User: The target is cytidine deaminase from Francisella: MTQKQDQQLIEYAKEAFNNAYAPFSGFKVGAALLMKDGNIINSANIETSILGLSVCAERNAIFYAYSQGYRKDDIVKIAVVADTEKAISPCGACRQIMSEHLNLDCPIILTNMSDTDRLDTNTKELLPYIFSL

The starting nanobody, numbered sequentially along the chain, is: EVQLVESGGGLVQPGGSLRLSCAASGRTFSKYAVGWFRQAPGKGRELVASIHPGGDLTYYPDSVEGRFTISRDNAKRMVYLQMNSLRAEDTAVYYCAATLPGTGSPRTYYWGQGTQVTVSS

Co-folded model of the target and the binder:
Amino acid sequence: MTQKQDQQLIEYAKEAFNNAYAPFSGFKVGAALLMKDGNIINSANIETSILGLSVCAERNAIFYAYSQGYRKDDIVKIAVVADTEKAISPCGACRQIMSEHLNLDCPIILTNMSDTDRLDTNTKELLPYIFSL
Amino acid sequence: EVQLVESGGGLVQPGGSLRLSCAASGRTFSKYAVGWFRQAPGKGRELVASIHPGGDLTYYPDSVEGRFTISRDNAKRMVYLQMNSLRAEDTAVYYCAATLPGTGSPRTYYWGQGTQVTVSS
């Protein structure tokens, strides 16, 4: 993908960010997936008062893609954004979800709403020495 | 439901170019992602390009990246595949296919009838 296409995927993640429901933490995250068939799936984090039941943006998007019949080989790239000074750093639970449901070489763009900081990484780099059953 | 008809296939020399067209019918065409697939004799269908409904995001496998370009005109209900620097291994029947997100599993694809592309050395 080109830098222009990367920015377009980031803008879809920002669109999802605006729909985040984070009344407990105030921390909003958006994520967007580009599928090989040309579809975009984007989602935001959704919180509930029982924090262990909250769903991060990455998991929400990936699980929705799976519910639509997509699998890891169908996912070209993911972008994740938050309203932060530095590029967002996914939590360990979100990294585990990505490690299980994305190809190890799947490109991951981590950035912010202001486009002032960005990390281009992949699934393997984001969670080395993964737990697997 | 959408119906798709491919055209623009033919015989071309190696290094040449062809432009394939996919004409769609149906009032919701702009909601569909569209892909071009190819199938050589004795092989399975292979995705060679895809485009998001809005036309703003595309995907190409490494085998054609830099040589093939997909585009769409939603007002005319058309999708195009510009194929440059053609090689003998590009010889195949080319199909356009459309899909609508959220249609369940397995995903529903609407296929055209195909157009033959032959790159002769």
């Amino acid at each position: 993908m080109t830098q222009k296409q990367d920015q377009q995927l980031i803008e879809y993640a920002k669109e999802a960010f605006n729909n985040a429901y984070a009344p407990f933490s105030g921390f909003k995250v958006g994520a967007a997936l580009l599928m090989k068939d040309g579809n975009i799936i984007n989602s935001a984090n959704i919180e509930t008062s029982i924090l262990g039941l909250s769903v991060c943006a990455e998991r929400n998007a990936i699980f929705y893609a799976y519910s639509q019949g997509y699998r890891k080989d169908d996912i070209v790239k993911i972008a994740v954004v938050a309203d932060t000074e530095k590029a967002i750093s996914p939590c360990g639970a979100c990294r585990q979800i990505m490690s299980e449901h994305l190809n190890l070489d799947c490109p991951i763009i981590l950035t912010n709403m202001s486009d002032t900081d960005r990390l281009d990484t992949n699934t393997k780099e984001l969670l080395p020495y993964i737990f697997s059953l | 439901e959408v119906q798709l008809v491919e055209s623009g296939g033919g015989l071309v020399q190696p290094g040449g170019s062809l432009r394939l067209s996919c004409a769609a019918s149906g009032r919701t065409f702009s909601k569909y992602a569209v892909g071009w697939f190819r199938q050589a004799p004795g092989k399975g269908r292979e995705l060679v390009a895809s485009i998001h409904p809005g036309g703003d995001l595309t995907y190409y496998p490494d085998s054609v990246e830099g040589r093939f370009t997909i585009s769409r005109d939603n007002a005319k209900r058309m999708v195009y595949l510009q194929m440059n620097s053609l090689r003998a291994e590009d010889t195949a029947v080319y199909y356009c296919a459309a899909t609508l997100p959220g249609t369940g599993s397995p995903r529903t694809y609407y296929w055209g009838q195909g157009t033959q592309v032959t790159v002769s050395s």

All structures and binding effects here are computational predictions, with no experimental measurements behind them.

The first round is Y59N, in the binder's CDR2, where the tyrosine rests against target K36 and V76. What happens?

Reply: The mutant is less likely to bind, by the model, so the starting design remains the parent. No reliable pose emerges. Asparagine is probably too short and polar to cover the valine and the lysine's hydrocarbon stem.

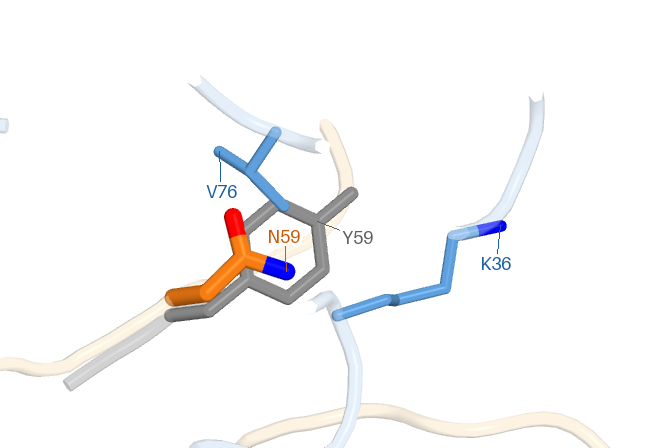
Y59N beside target K36 and V76, with the old side chain gray, the new one orange and target residues blue. Here and below, any dashes link polar atoms that lie close in one sampled model; the description keeps to bonds found in a majority of the models.

User: What about A33D/Y59R? A33, in CDR1, sits against target G38 and N39, and Y59 against K36 and V76.

Reply: Predicted binding is again less likely, and the pair is dropped. The model cannot place this variant with confidence. Aspartate would lie near target D37 and arginine near target K36, so like charges may repel, but neither mutation can be singled out.

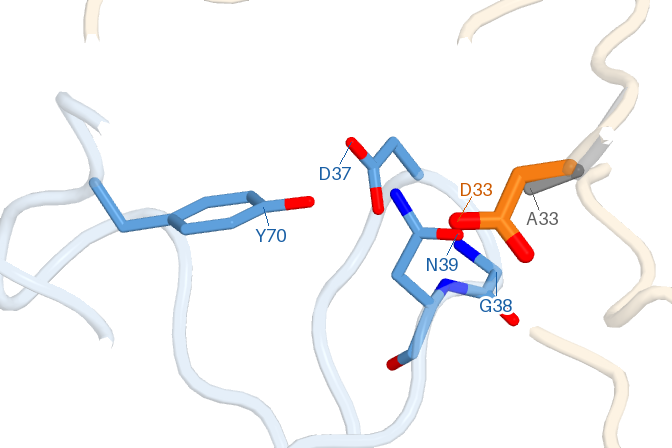
A33D, laid onto the parent's pose, near target D37, G38, N39 and Y70.

User: And A33S alone, at that same contact with target G38 and N39?

Reply: The model rates it less likely to bind, and alanine stays. There is no dependable pose to inspect. Since even an added hydroxyl is unfavorable, the spot may be too snug for anything larger or more polar.

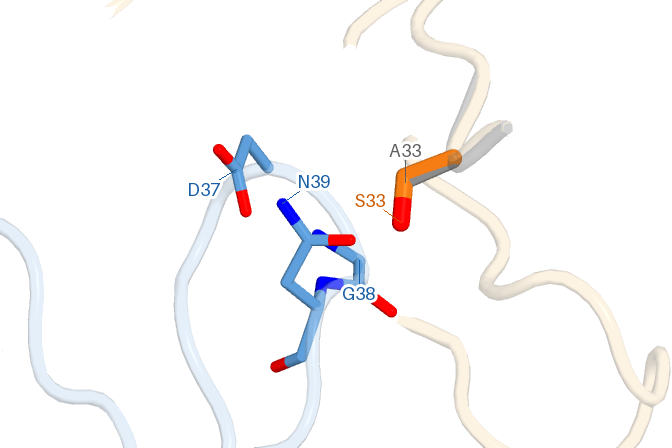
A33S, laid onto the parent's pose, near target D37, G38 and N39.

User: Next is G54R, in CDR2. The glycine has no consistent contact with the target.

Reply: This one is more likely to bind, by the model, and becomes the parent. The arginine lies against target Y12, hydrogen bonds to it and forms a salt bridge with E15, while binder L57 loses touch with target L34. A long, positive side chain seems well suited to reaching past the aromatic ring to the acid on the same helix.

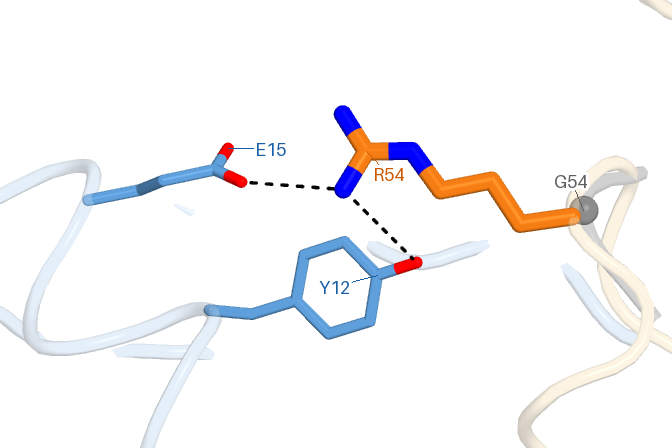
G54R with target Y12 and E15.

User: How does T58L fare? This CDR2 threonine hydrogen bonds to target Q5 through both its side chain and its backbone.

Reply: Binding becomes far less likely in the prediction, so T58 is kept. The variant finds no convincing pose. Leucine has no hydroxyl to offer the glutamine, and its bulk may also disturb the backbone bond.

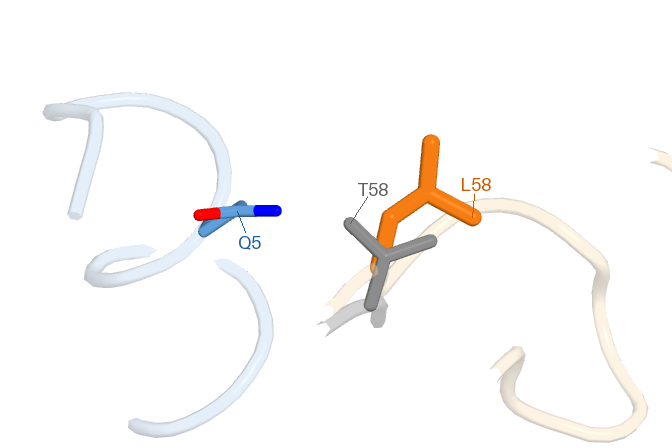
T58L beside target Q5.

User: Then H52N, also in CDR2. The histidine hydrogen bonds to target Y12 and presses against Y12, N39 and I40.

Reply: By the model, the asparagine version is more likely to bind, and it takes over as parent. It keeps the hydrogen bond to Y12 and the contact with I40, giving up the other packing. A smaller polar group may make that bond with less crowding, though the contacts alone do not explain the gain.

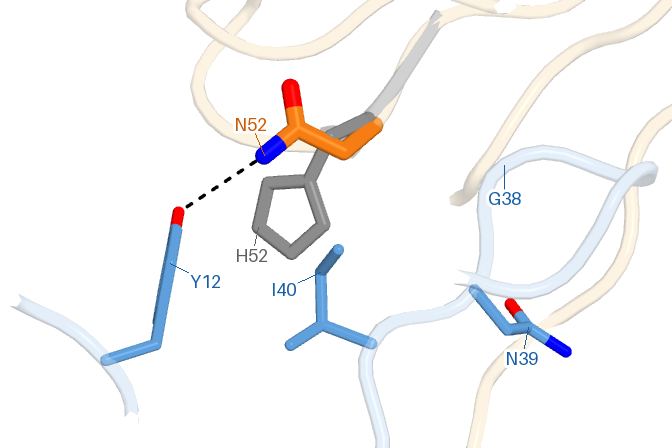
H52N among target Y12, G38, N39 and I40.

User: In CDR3, P101 touches target N39. What does P101L do?

Reply: It makes predicted binding more likely and is carried forward. Leucine still meets N39 but also reaches target I41, Q68 and Y70, and binder R107 gains a hydrogen bond to the backbone of target G69. The longer hydrophobic side chain probably fills a partly nonpolar patch that proline leaves uncovered.

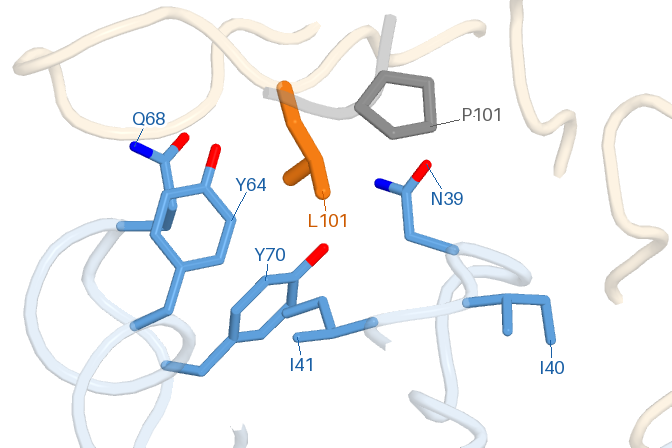
P101L among target N39, I40, I41, Y64, Q68 and Y70.

User: Now N52L, replacing the asparagine that hydrogen bonds to target Y12 and touches I40?

Reply: The model finds it far less likely to bind, so N52 remains. No trustworthy pose comes out. Histidine and asparagine can both hydrogen bond to the tyrosine and leucine cannot, which suggests that polarity matters here despite the neighboring isoleucine.

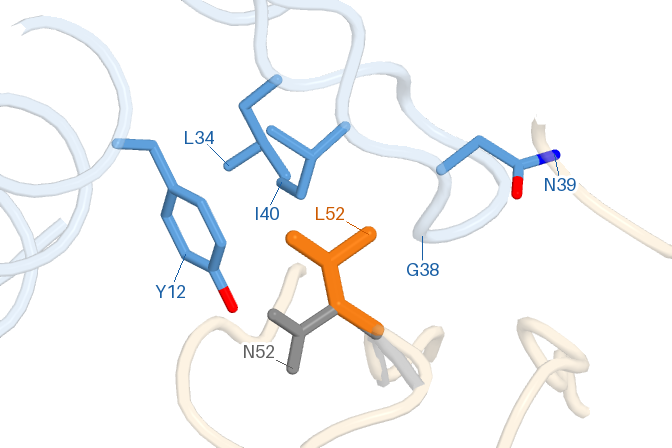
N52L, laid onto the parent's pose, near target Y12, L34, G38, N39 and I40.

User: What about D56L? This CDR2 aspartate lies against target Q8 and Y12 and hydrogen bonds to Y12.

Reply: The computed chance of binding falls sharply, and the parent is unchanged. The model settles on no clear arrangement for the complex. Leucine removes another polar partner of Y12, and a similarly sized hydrocarbon apparently cannot stand in for it.

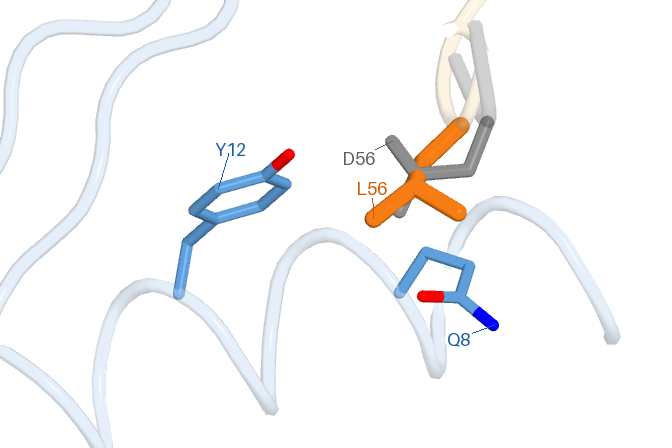
D56L, laid onto the parent's pose, near target Q8 and Y12.

User: The next round is Y59L/G102L. Y59 covers target K36 and V76, and the backbone of G102, in CDR3, hydrogen bonds to target Q68.

Reply: Together they leave the design far less likely to bind, by the model, and neither is kept. L59 touches target M1 and L34 as well as K36 and V76, but L102 only grazes Y64 and Q68, without the backbone bond. Binder S50 and T58 lose hydrogen bonds to target G38 and Q5, and binder Y109 stops packing against target D37. These scattered losses suggest a shifted fit, which could come from either mutation.

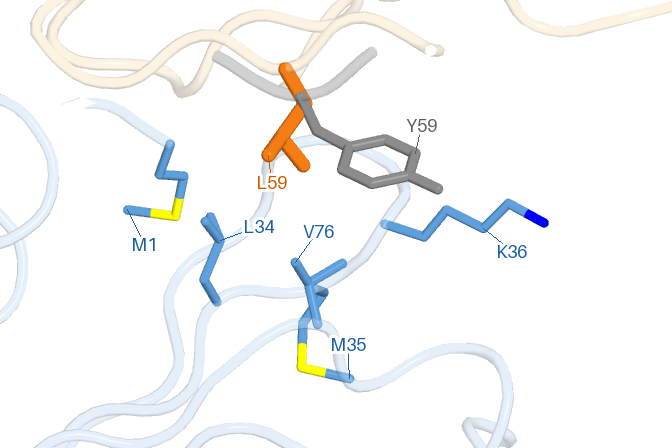
Y59L among target M1, L34, M35, K36 and V76.

User: And Y109L? That CDR3 tyrosine leans on target D37 and hydrogen bonds to it.

Reply: The mutant is about as likely to bind as the parent, by the model, and the parent stays. Leucine makes no lasting contact with the target. The tyrosine's bond therefore looks dispensable, perhaps because binder R107 already engages D37.

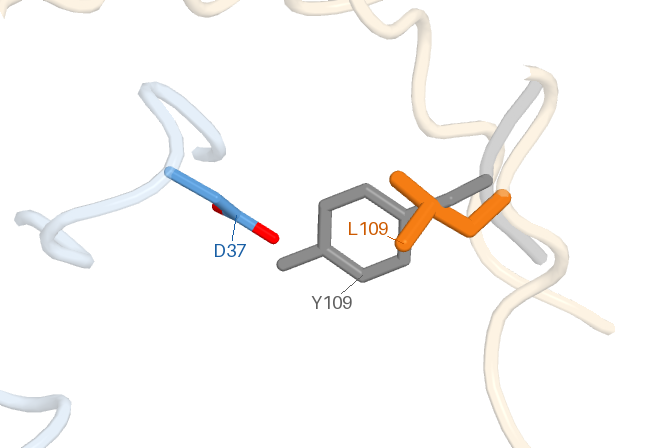
Y109L beside target D37.

User: What happens with L101G/R107M, both in CDR3? L101 contacts target N39, I41, Q68 and Y70. R107 forms a salt bridge with D37, hydrogen bonds to the backbones of Q68 and G69, and rests on Y70.

Reply: The prediction is that binding is less likely, so both original residues stay. G101 merely brushes target D37, N39 and Y70, and M107 has no stable contact. Binder Y109 also lets go of D37, although the G102 backbone gains a hydrogen bond to target Y70. Losing hydrophobic bulk and a positive charge could each be costly, and this round cannot separate them.

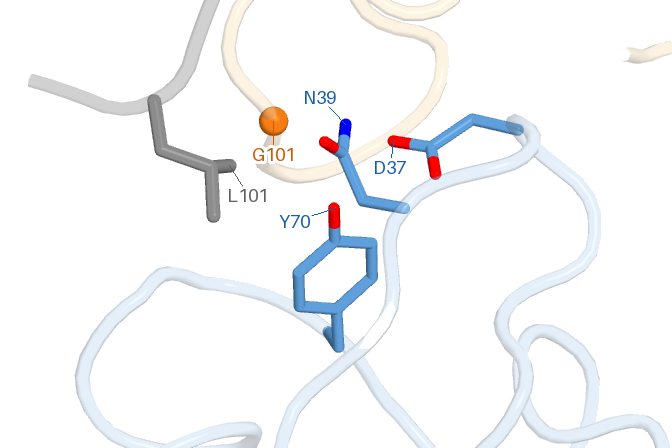
L101G, with the parent laid onto the new pose, near target D37, N39 and Y70.

User: Then P53S/S105G. P53, in CDR2, only just touches target G38, and S105, in CDR3, skims target S67 and Q68.

Reply: The model makes this pair more likely to bind, and it becomes the parent. S53 has no regular contact and G105 hardly reaches Q68, so the gains appear elsewhere. Binder T99 now hydrogen bonds to target N39, the G102 backbone bonds to target Y64, and binder P106 packs against Q68. Added flexibility may let the loops settle better, but the credit cannot be assigned to either mutation alone.

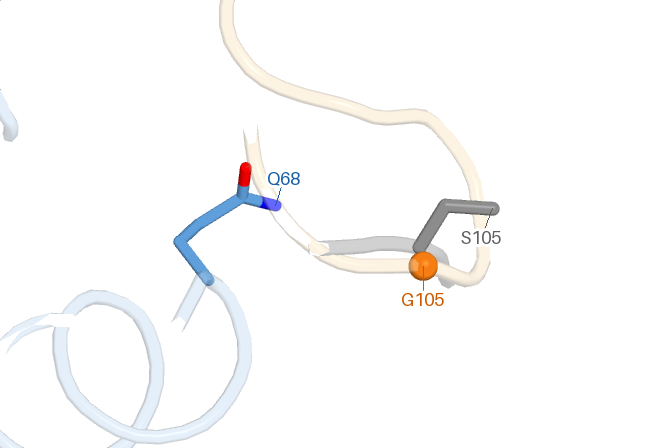
S105G beside target Q68.

User: What does the reversion R54G do to this parent? The arginine lies on target Y12 and pairs with E15.

Reply: With glycine back, the design is less likely to bind, by the model, so R54 is retained. Its contacts vanish, and CDR3 loosens too: G102 loses its bond to target Y64, P106 its contact with Q68, and R107 a backbone bond to Q68. This agrees with the earlier G54R result and suggests that the arginine helps steady the whole pose.

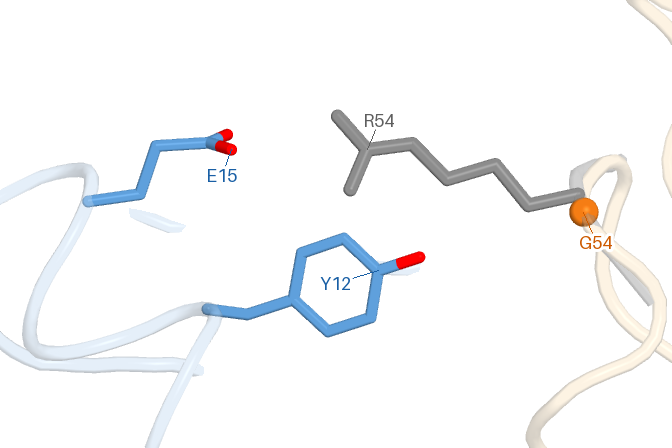
R54G with target Y12 and E15.

User: How about R107I? The arginine has its salt bridge to target D37, hydrogen bonds with Q68 and G69, and packing against Y70.

Reply: Binding is predicted to be less likely, and arginine stays. Isoleucine keeps the backbone-to-backbone bond with Q68 and the contact with Y70, but loses the salt bridge and the other hydrogen bonds. Binder T99 also stops packing on target D37, as do L101 and P106 on Q68. Like methionine earlier, isoleucine lacks the charged, hydrogen-donating tip that this site seems to favor.

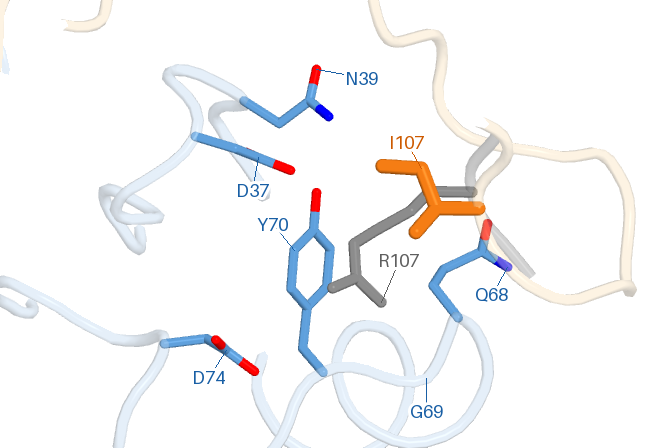
R107I among target D37, N39, Q68, G69, Y70 and D74.

User: And L57V, in CDR2? The leucine nestles among target Q5, Q8, L9, Y12 and I40.

Reply: Valine leaves the design less likely to bind, by the model, and is not adopted. It touches target L34 and I40 but none of leucine's partners on the helix. It is probably too short to span the gap between helix and strand.

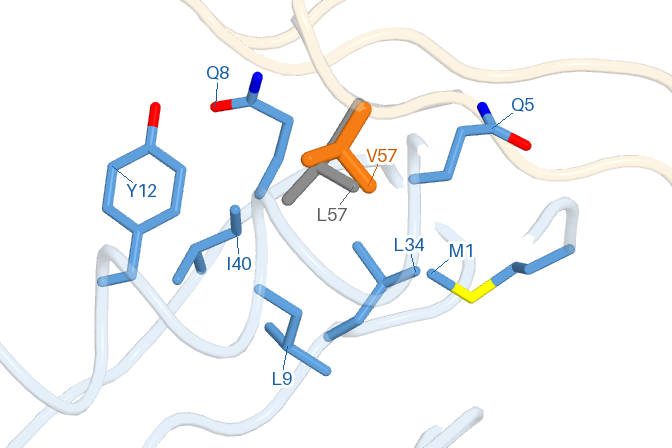
L57V among target M1, Q5, Q8, L9, Y12, L34 and I40.

User: Which design comes out best overall?

Reply: The one carrying H52N/P53S/G54R/P101L/S105G. By the model, it is far more likely to bind than the starting nanobody, and its interface is predicted with confidence.

Its sequence is: EVQLVESGGGLVQPGGSLRLSCAASGRTFSKYAVGWFRQAPGKGRELVASINSRGDLTYYPDSVEGRFTISRDNAKRMVYLQMNSLRAEDTAVYYCAATLLGTGGPRTYYWGQGTQVTVSS

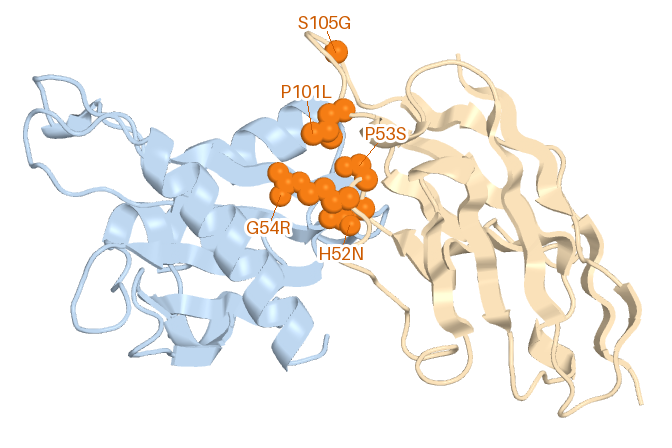
The final complex, with the target pale blue, the binder pale orange and side chains that differ from the start as orange spheres.

User: So what does this target want from a binder?

Reply: Along the target helix bearing Q5, Y12 and E15, the predictions favor polar partners from CDR2: N52 and D56 hydrogen bonding to Y12, T58 to Q5, and a long, positive R54 reaching E15. Beside them, binder position 57 does better with leucine's reach than with valine, and tyrosine is the best residue tried at 59, over target K36 and V76. Against target G38 and N39, binder position 33 favors a small alanine.

In CDR3, the predictions favor hydrophobic bulk at 101, against target I41 and Y70, and arginine at 107 for target D37 and the Q68 and G69 backbone. Binder G102 bonds to target Y64 and Q68 through its backbone, S53 and G105 help as a pair, and Y109 appears replaceable.

The main thing to avoid is trading the polar side chains at binder positions 52, 56, 58 or 107 for hydrophobic ones. The predictions also disfavor shortening 54 or 57, or putting a polar group at 33.